Q: The target is acyl carrier protein from Streptomyces: MSAMYDRLVDLLVDRFEVDRSEIGPDTRFEDLDMDSLFLVELLLVIQSEFKVDIAEDAATPGDTITAVAELIARESAPAATATTAERA

The starting nanobody, numbered sequentially, is: QVQLVESGGGLVQPGGSLRLSCAASGRGFSFDNVRSLAWFRQAPGQGLEAVATIRVSRGAIYYADSVKGRFTISRDNSKNTLYLQMNSLRAEDTAVYYCAAVFKDNWDLDYWGQGTLVTVSS

This is the structural model for those sequences.
């Protein structure tokens, strides 16, 4: 599990009071009874807390927790990742 | 067509209170058939912020950390109305407040009102 996945799960549990036992890497938001309005709320909180530029409509209830964590990680990467890629 | 109409905004002093209302307008839709209800806000020159949400299927209510203990979301299904009780108001609560809903038959379709302005200033 990535560090971003762990941060996202912590956010769902702590801020949104989701039961941690219901969350796994293949869990979809719709499996947690989360609709498009919840996702708008979640993505807005993610923008603010994680300081990333993610559109509030970037995810749907059919997406997995893992897929959204990967989106956040991609959008949080600074220009320093380009420097790492240059070394390869 | 469902329309959500907010009311109750206005000018209030810091430390004051307001109660916002949001009623569904139009035939055929009621909060008995709602999946989620929420209040969002947008301060001048800022992005949208989630304030409070009711997830009906789970009986769960969420508040932004910035409003916990001061704001209360509630609903009255007999009046088809969502409420936001705002107490201990602060200048940073100044914003246009939007109500939003998702109904049981469309997980992916969220309806939004036009907003009501709340100004908190001394």
């Amino acid at each position: 599990m990535s560090a971003m996945y762990d941060r996202l799960v912590d956010l769902l549990v702590d801020r949104f009071e989701v039961d941690r036992s219901e969350i796994g890497p293949d869990t979809r938001f719709e499996d947690l009874d989360m609709d498009s309005l919840f996702l708008v709320e979640l993505l807005l909180v993610i923008q603010s807390e994680f300081k990333v530029d993610i559109a509030e409509d970037a995810a749907t209830p059919g997406d997995t927790i893992t897929a959204v964590a990967e989106l956040i990680a991609r959008e949080s990467a600074p220009a320093a990742t380009a420097t790492t890629a240059e070394r390869a | 067509q469902v329309q959500l109409v907010e009311s109750g905004g206005g000018l209030v002093q810091p430390g004051g209170s307001l109660r916002l209302s949001c009623a569904a307008s139009g035939r055929g839709f009621s909060f008995d058939n709602v999946r989620s209800l929420a209040w969002f806000r947008q301060a001048p020159g800022q992005g949208l912020e989630a304030v409070a949400t009711i997830r009906v299927s789970r009986g769960a209510i969420y508040y932004a950390d910035s409003v916990k203990g001061r704001f209360t979301i509630s609903r009255d299904n007999s009046k088809n109305t969502l409420y936001l009780q705002m107490n201990s108001l602060r200048a940073e609560d100044t914003a246009v407040y939007y109500c939003a809903a998702v109904f049981k038959d469309n997980w992916d379709l969220d309806y939004w009102g036009q907003g009501t302005l709340v100004t908190v200033s001394s």

A: The structures and binding effects here, however plausible, are computed rather than measured.

Q: With A101M in CDR3, is the binder predicted to hold the target more firmly?

A: No, about as firmly as before in the model. Alanine and methionine both only graze target L37. Binder R35 gains polar contacts with target D33 and D35, but the starting sequence remains the working design.

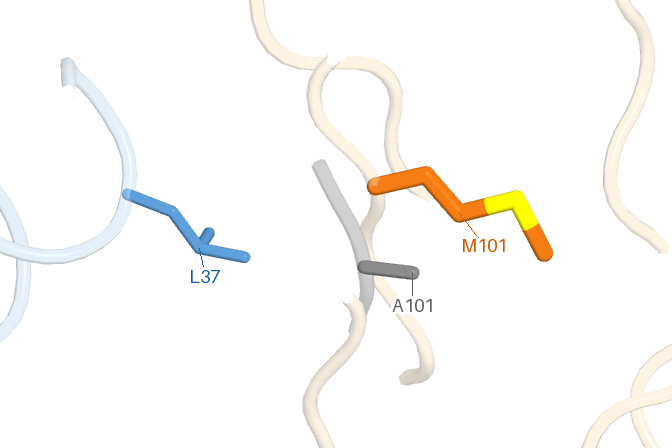
A101M beside target L37, with the old side chain gray, the new one orange and the target blue. Here and below, any dashes link polar atoms that lie close in one sampled model; the description keeps to bonds found in a majority of the models.

Q: What is the net effect of R55K, in CDR2?

A: Essentially none on predicted binding. Arginine rests against target F38, whereas lysine hardly reaches it. Binder R58 and Y62 also lose contacts, at no apparent cost.

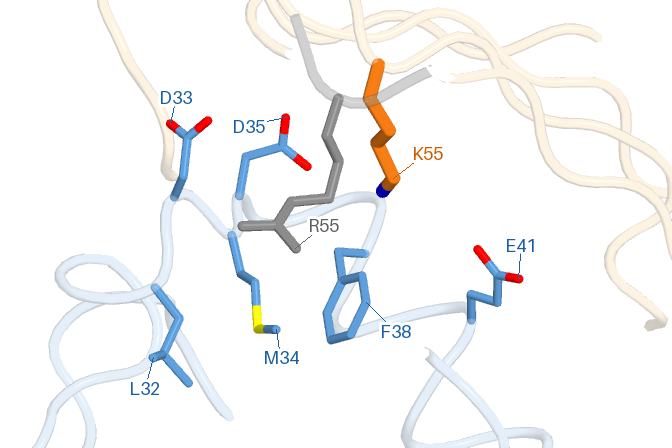
R55K near target D35, F38 and E41.

Q: If we make R58K in the same loop, do we lose predicted affinity?

A: No, predicted affinity is kept. Arginine's salt bridges to target E22 and D33 disappear, as does its hydrogen bond to the target's L32 backbone, so these links seem dispensable.

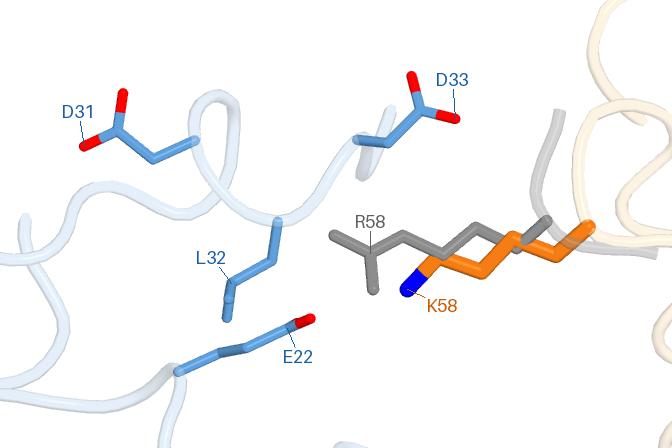
R58K near target E22, L32 and D33.

Q: How does predicted affinity change with V102H, in CDR3?

A: Predicted affinity holds steady. Histidine keeps valine's packing against target D35 and L37 and adds a hydrogen bond to target S36. Binder W107 loses some packing, perhaps offsetting that.

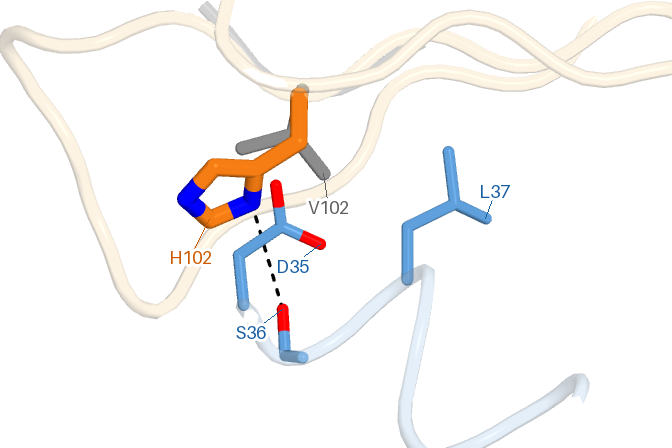
V102H beside target D35, S36 and L37.

Q: Can S57A, in CDR2, be regarded as beneficial?

A: No, it is predicted to be inconsequential. Serine only brushes target D33 and alanine makes no consistent contact, so the hydroxyl appears to contribute little here.

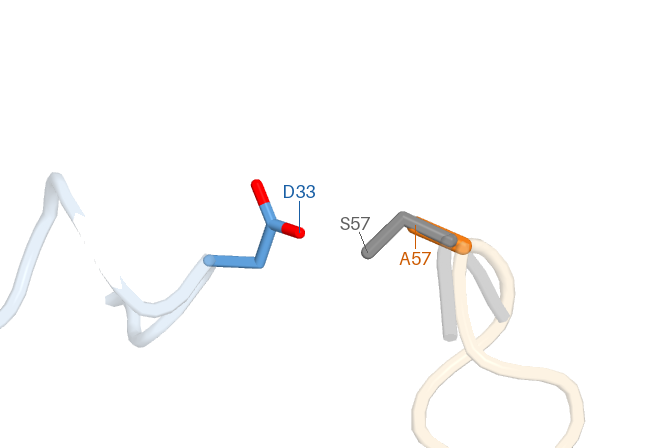
S57A near target D33.

Q: Would S57G give a firmer modelled hold?

A: No, the modelled hold is much the same. Glycine, like serine, stays at the fringe of target D33.

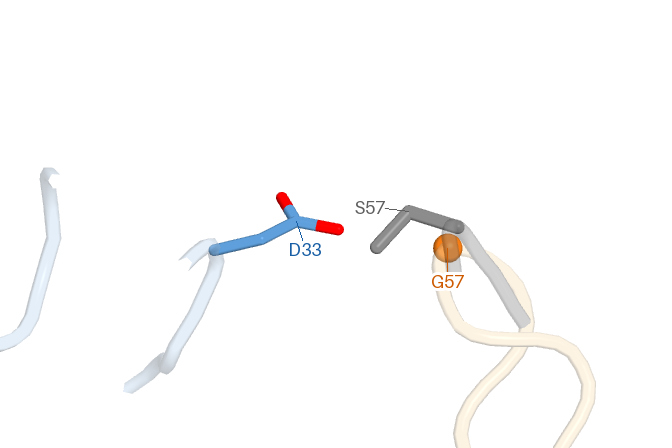
S57G near target D33.

Q: What is the net effect of D110S, in CDR3?

A: No net effect on binding is predicted. Aspartate's hydrogen bond to target S36 gives way to a faint contact, while binder R35 gains a salt bridge to target D35.

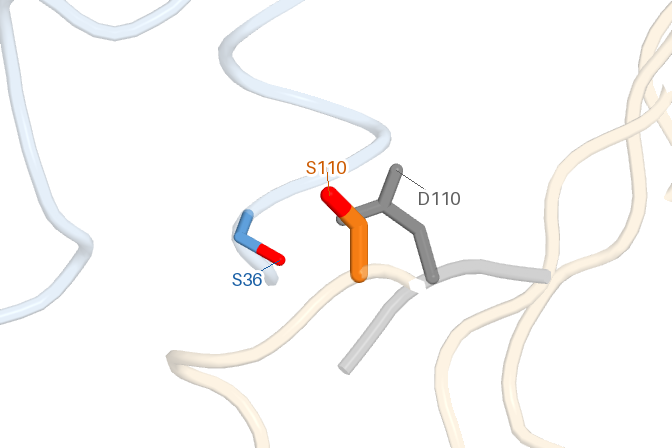
D110S beside target S36.

Q: Does R55Q cost us predicted affinity?

A: No, computed affinity is maintained. Glutamine trades packing against target F38 for a hydrogen bond to the target's D33 backbone, apparently an even exchange.

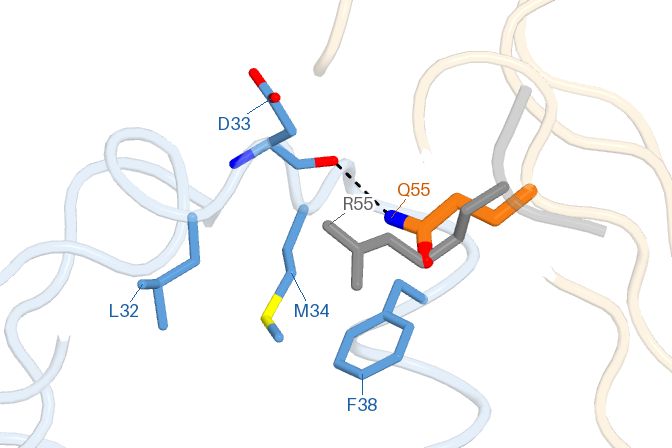
R55Q near target D33, M34 and F38.

Q: Describe the change in predicted affinity from Y62F, in CDR2.

A: Predicted affinity stays level. Either ring lies against target F16, suggesting that this contact needs no hydroxyl.

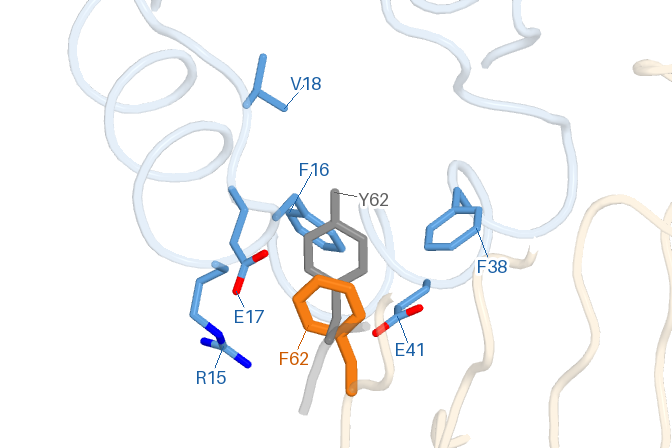
Y62F near target R15, F16 and E17.

Q: Is D108G, in CDR3, beneficial?

A: No, it makes little predicted difference. Aspartate and glycine both merely skim target S36 and P61. The working design is still the starting sequence.

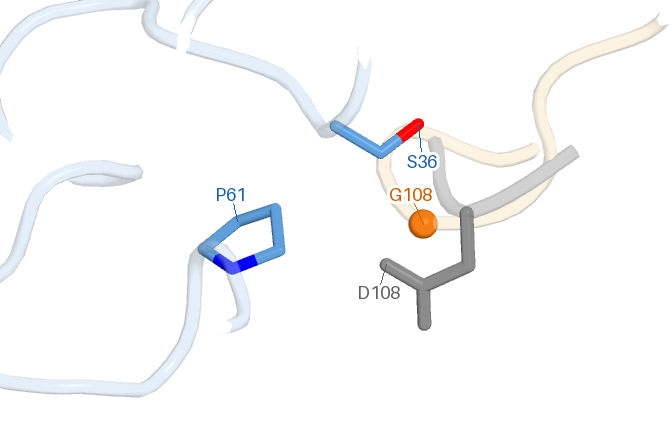
D108G near target S36 and P61.

Q: With R55Y, is the binder expected to hold on more firmly?

A: Yes, a firmer hold is predicted, and this candidate becomes the working design. Tyrosine keeps the packing against target F38 and adds a hydrogen bond to target E41. A ring tipped with a hydroxyl can serve both an aromatic and an acidic neighbour, which may be its advantage: arginine, lysine and glutamine do not make that pair of contacts.

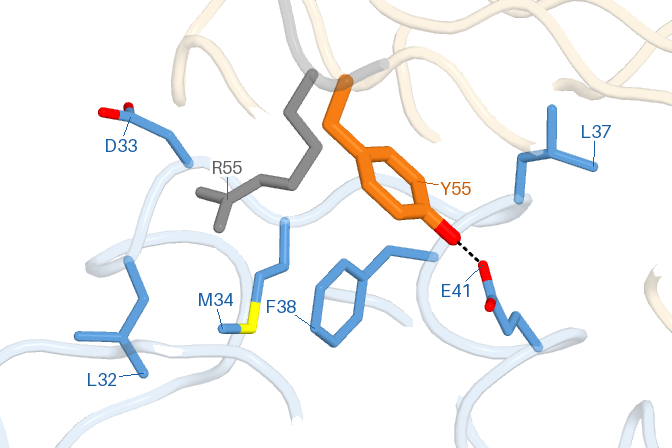
R55Y near target L37, F38 and E41.

Q: What is the net effect of adding D110I?

A: A net gain in predicted binding, so it joins R55Y in the working design. Isoleucine gives up the hydrogen bond to target S36 but still sits against that residue and now reaches target L37, which binder A100 releases. Since serine brings no gain here, the likely benefit is hydrophobic contact rather than simply removing a charge.

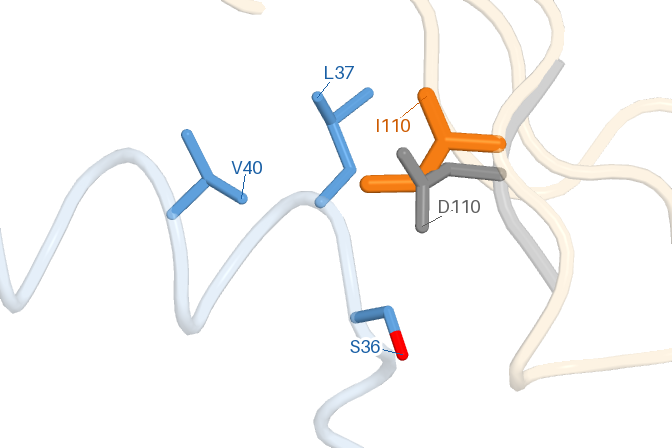
D110I near target S36, L37 and V40.

Q: If we make W107I in CDR3, does predicted affinity drop?

A: No, predicted affinity is preserved, though the mutation is not carried forward. Tryptophan spreads over target E30, D33, M34 and D35, while isoleucine covers target D35 and P61. Both hydrogen-bond to target S36 through their backbone, which may explain the tolerance.

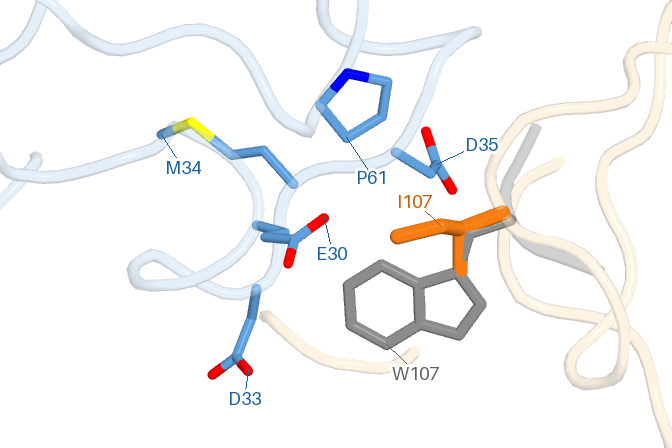
W107I near target E30, D33, M34, D35 and P61.

Q: What happens to predicted affinity with R58G?

A: Predicted affinity falls, so arginine stays. Its hydrogen bond to the target's L32 backbone goes, and glycine makes no lasting contact. Yet lysine loses that bond harmlessly in the starting design, so contacts alone don't explain this. Glycine may make CDR2 too flexible.

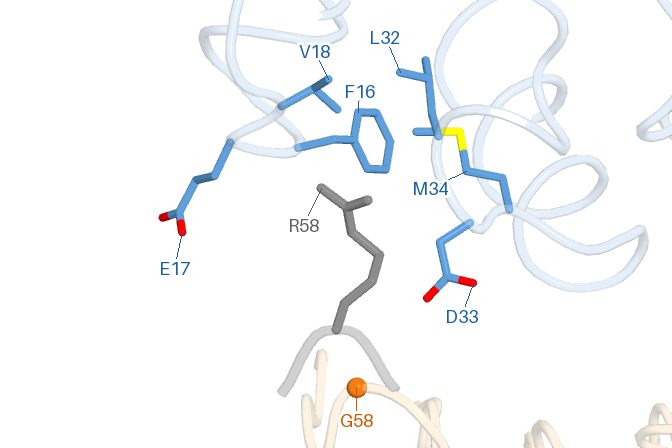
R58G near target L32, D33 and M34.

Q: Can D108Y be regarded as beneficial for engaging the target?

A: Yes, it is predicted to be beneficial, and the working design takes it up. The backbone hydrogen bond to target S36 remains, while tyrosine settles against target T60 and P61 and hydrogen-bonds to target E30 and the G62 backbone. Aromatic rings pair well with proline, and this one seems to reach a patch that aspartate and glycine leave largely unused.

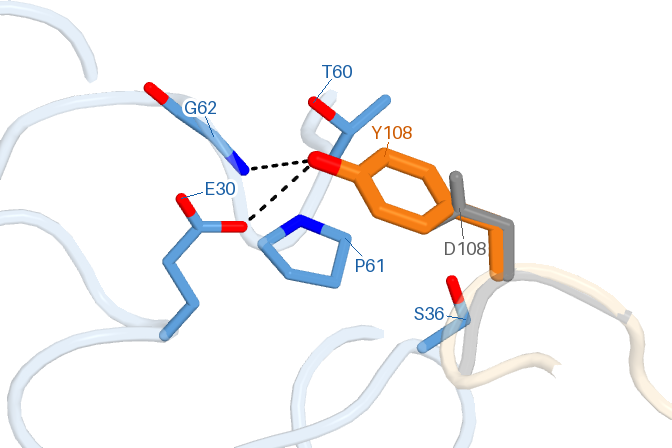
D108Y among target E30, S36, T60, P61 and G62.

Q: With binder Y108 next door, would W107I give a firmer predicted hold?

A: No, the predicted hold is about the same, and tryptophan stays. Isoleucine again exchanges target E30, D33 and M34 for P61, keeping the contact with target D35 and the backbone bonds to target S36.

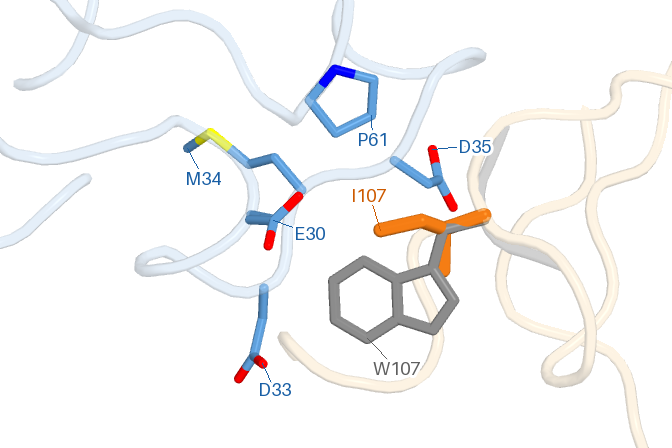
W107I with target E30, D33, M34, D35 and P61.

Q: What is the net effect of V102Y?

A: A large net loss in predicted binding, so valine stays. Tyrosine lies against target D35 and S36 but no longer L37, and binder R35 and S57 lose polar links to the target's D33–D35 stretch. Histidine retains target L37 and is tolerated in the starting design, so tyrosine may be just too bulky, disturbing its neighbours.

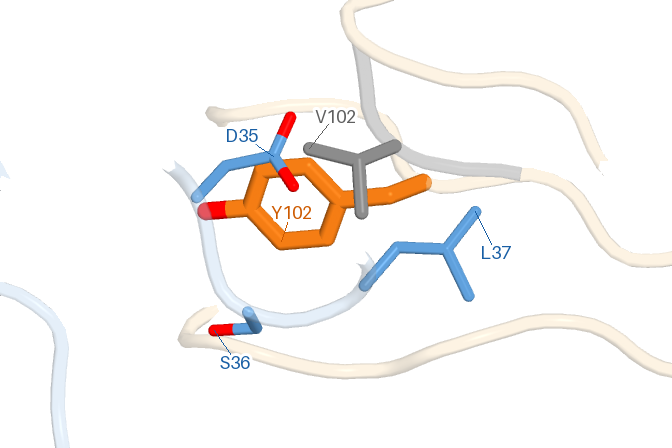
V102Y beside target D35, S36 and L37.

Q: If we make T53R in CDR2, do we lose predicted affinity?

A: Yes, predicted affinity falls, and threonine stays. Arginine replaces the hydrogen bond to target E41 with a salt bridge and leans on target F38. However, binder Y62 loses target F16, and binder Y108 loses its bond to target E30. Accommodating the longer side chain probably costs more than the charge pairing returns.

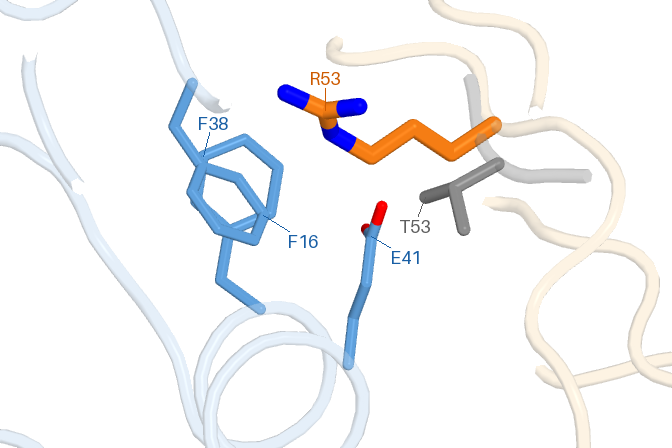
T53R near target F16, F38 and E41.

Q: Which candidate is best overall?

A: R55Y/D108Y/D110I, which is predicted to bind far better than the start: QVQLVESGGGLVQPGGSLRLSCAASGRGFSFDNVRSLAWFRQAPGQGLEAVATIYVSRGAIYYADSVKGRFTISRDNSKNTLYLQMNSLRAEDTAVYYCAAVFKDNWYLIYWGQGTLVTVSS

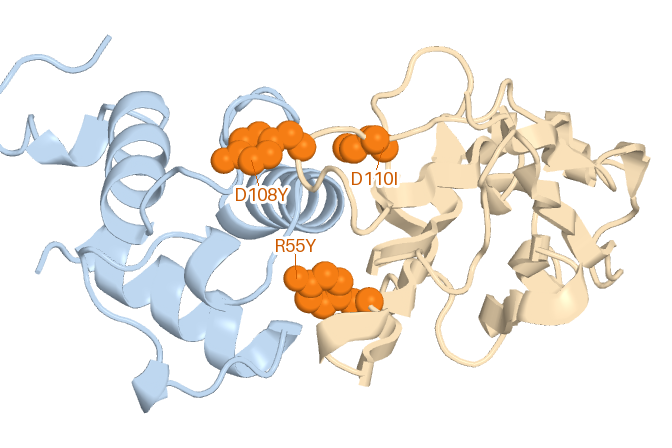
The final complex, with the target pale blue, the binder pale orange and the R55Y/D108Y/D110I side chains as orange spheres.

Q: What does this target want from a binder?

A: The predictions favor hydrophobic cover for the target's helical L37, V40 and L44, supplied by binder A38, F40, L48, V102 and I110. Around that patch they favor polar partners for the target's acids: binder R35 and S36 at the D33–D35 loop, and a compact T53 at target E41.

They also favor tyrosine at binder 108, reaching the target's T60–G62 loop and E30, and at binder 55, although Y55's contacts do not persist in the final model, leaving its role less certain. Binder 62 accepts tyrosine or phenylalanine against target F16, and binder 107 accepts tryptophan or isoleucine, with its backbone bonded to target S36.

They disfavor tyrosine at binder 102 most strongly, along with arginine at 53 and glycine at 58. An extra hydrogen bond or salt bridge is no guarantee of better predicted binding, especially when neighbouring contacts give way.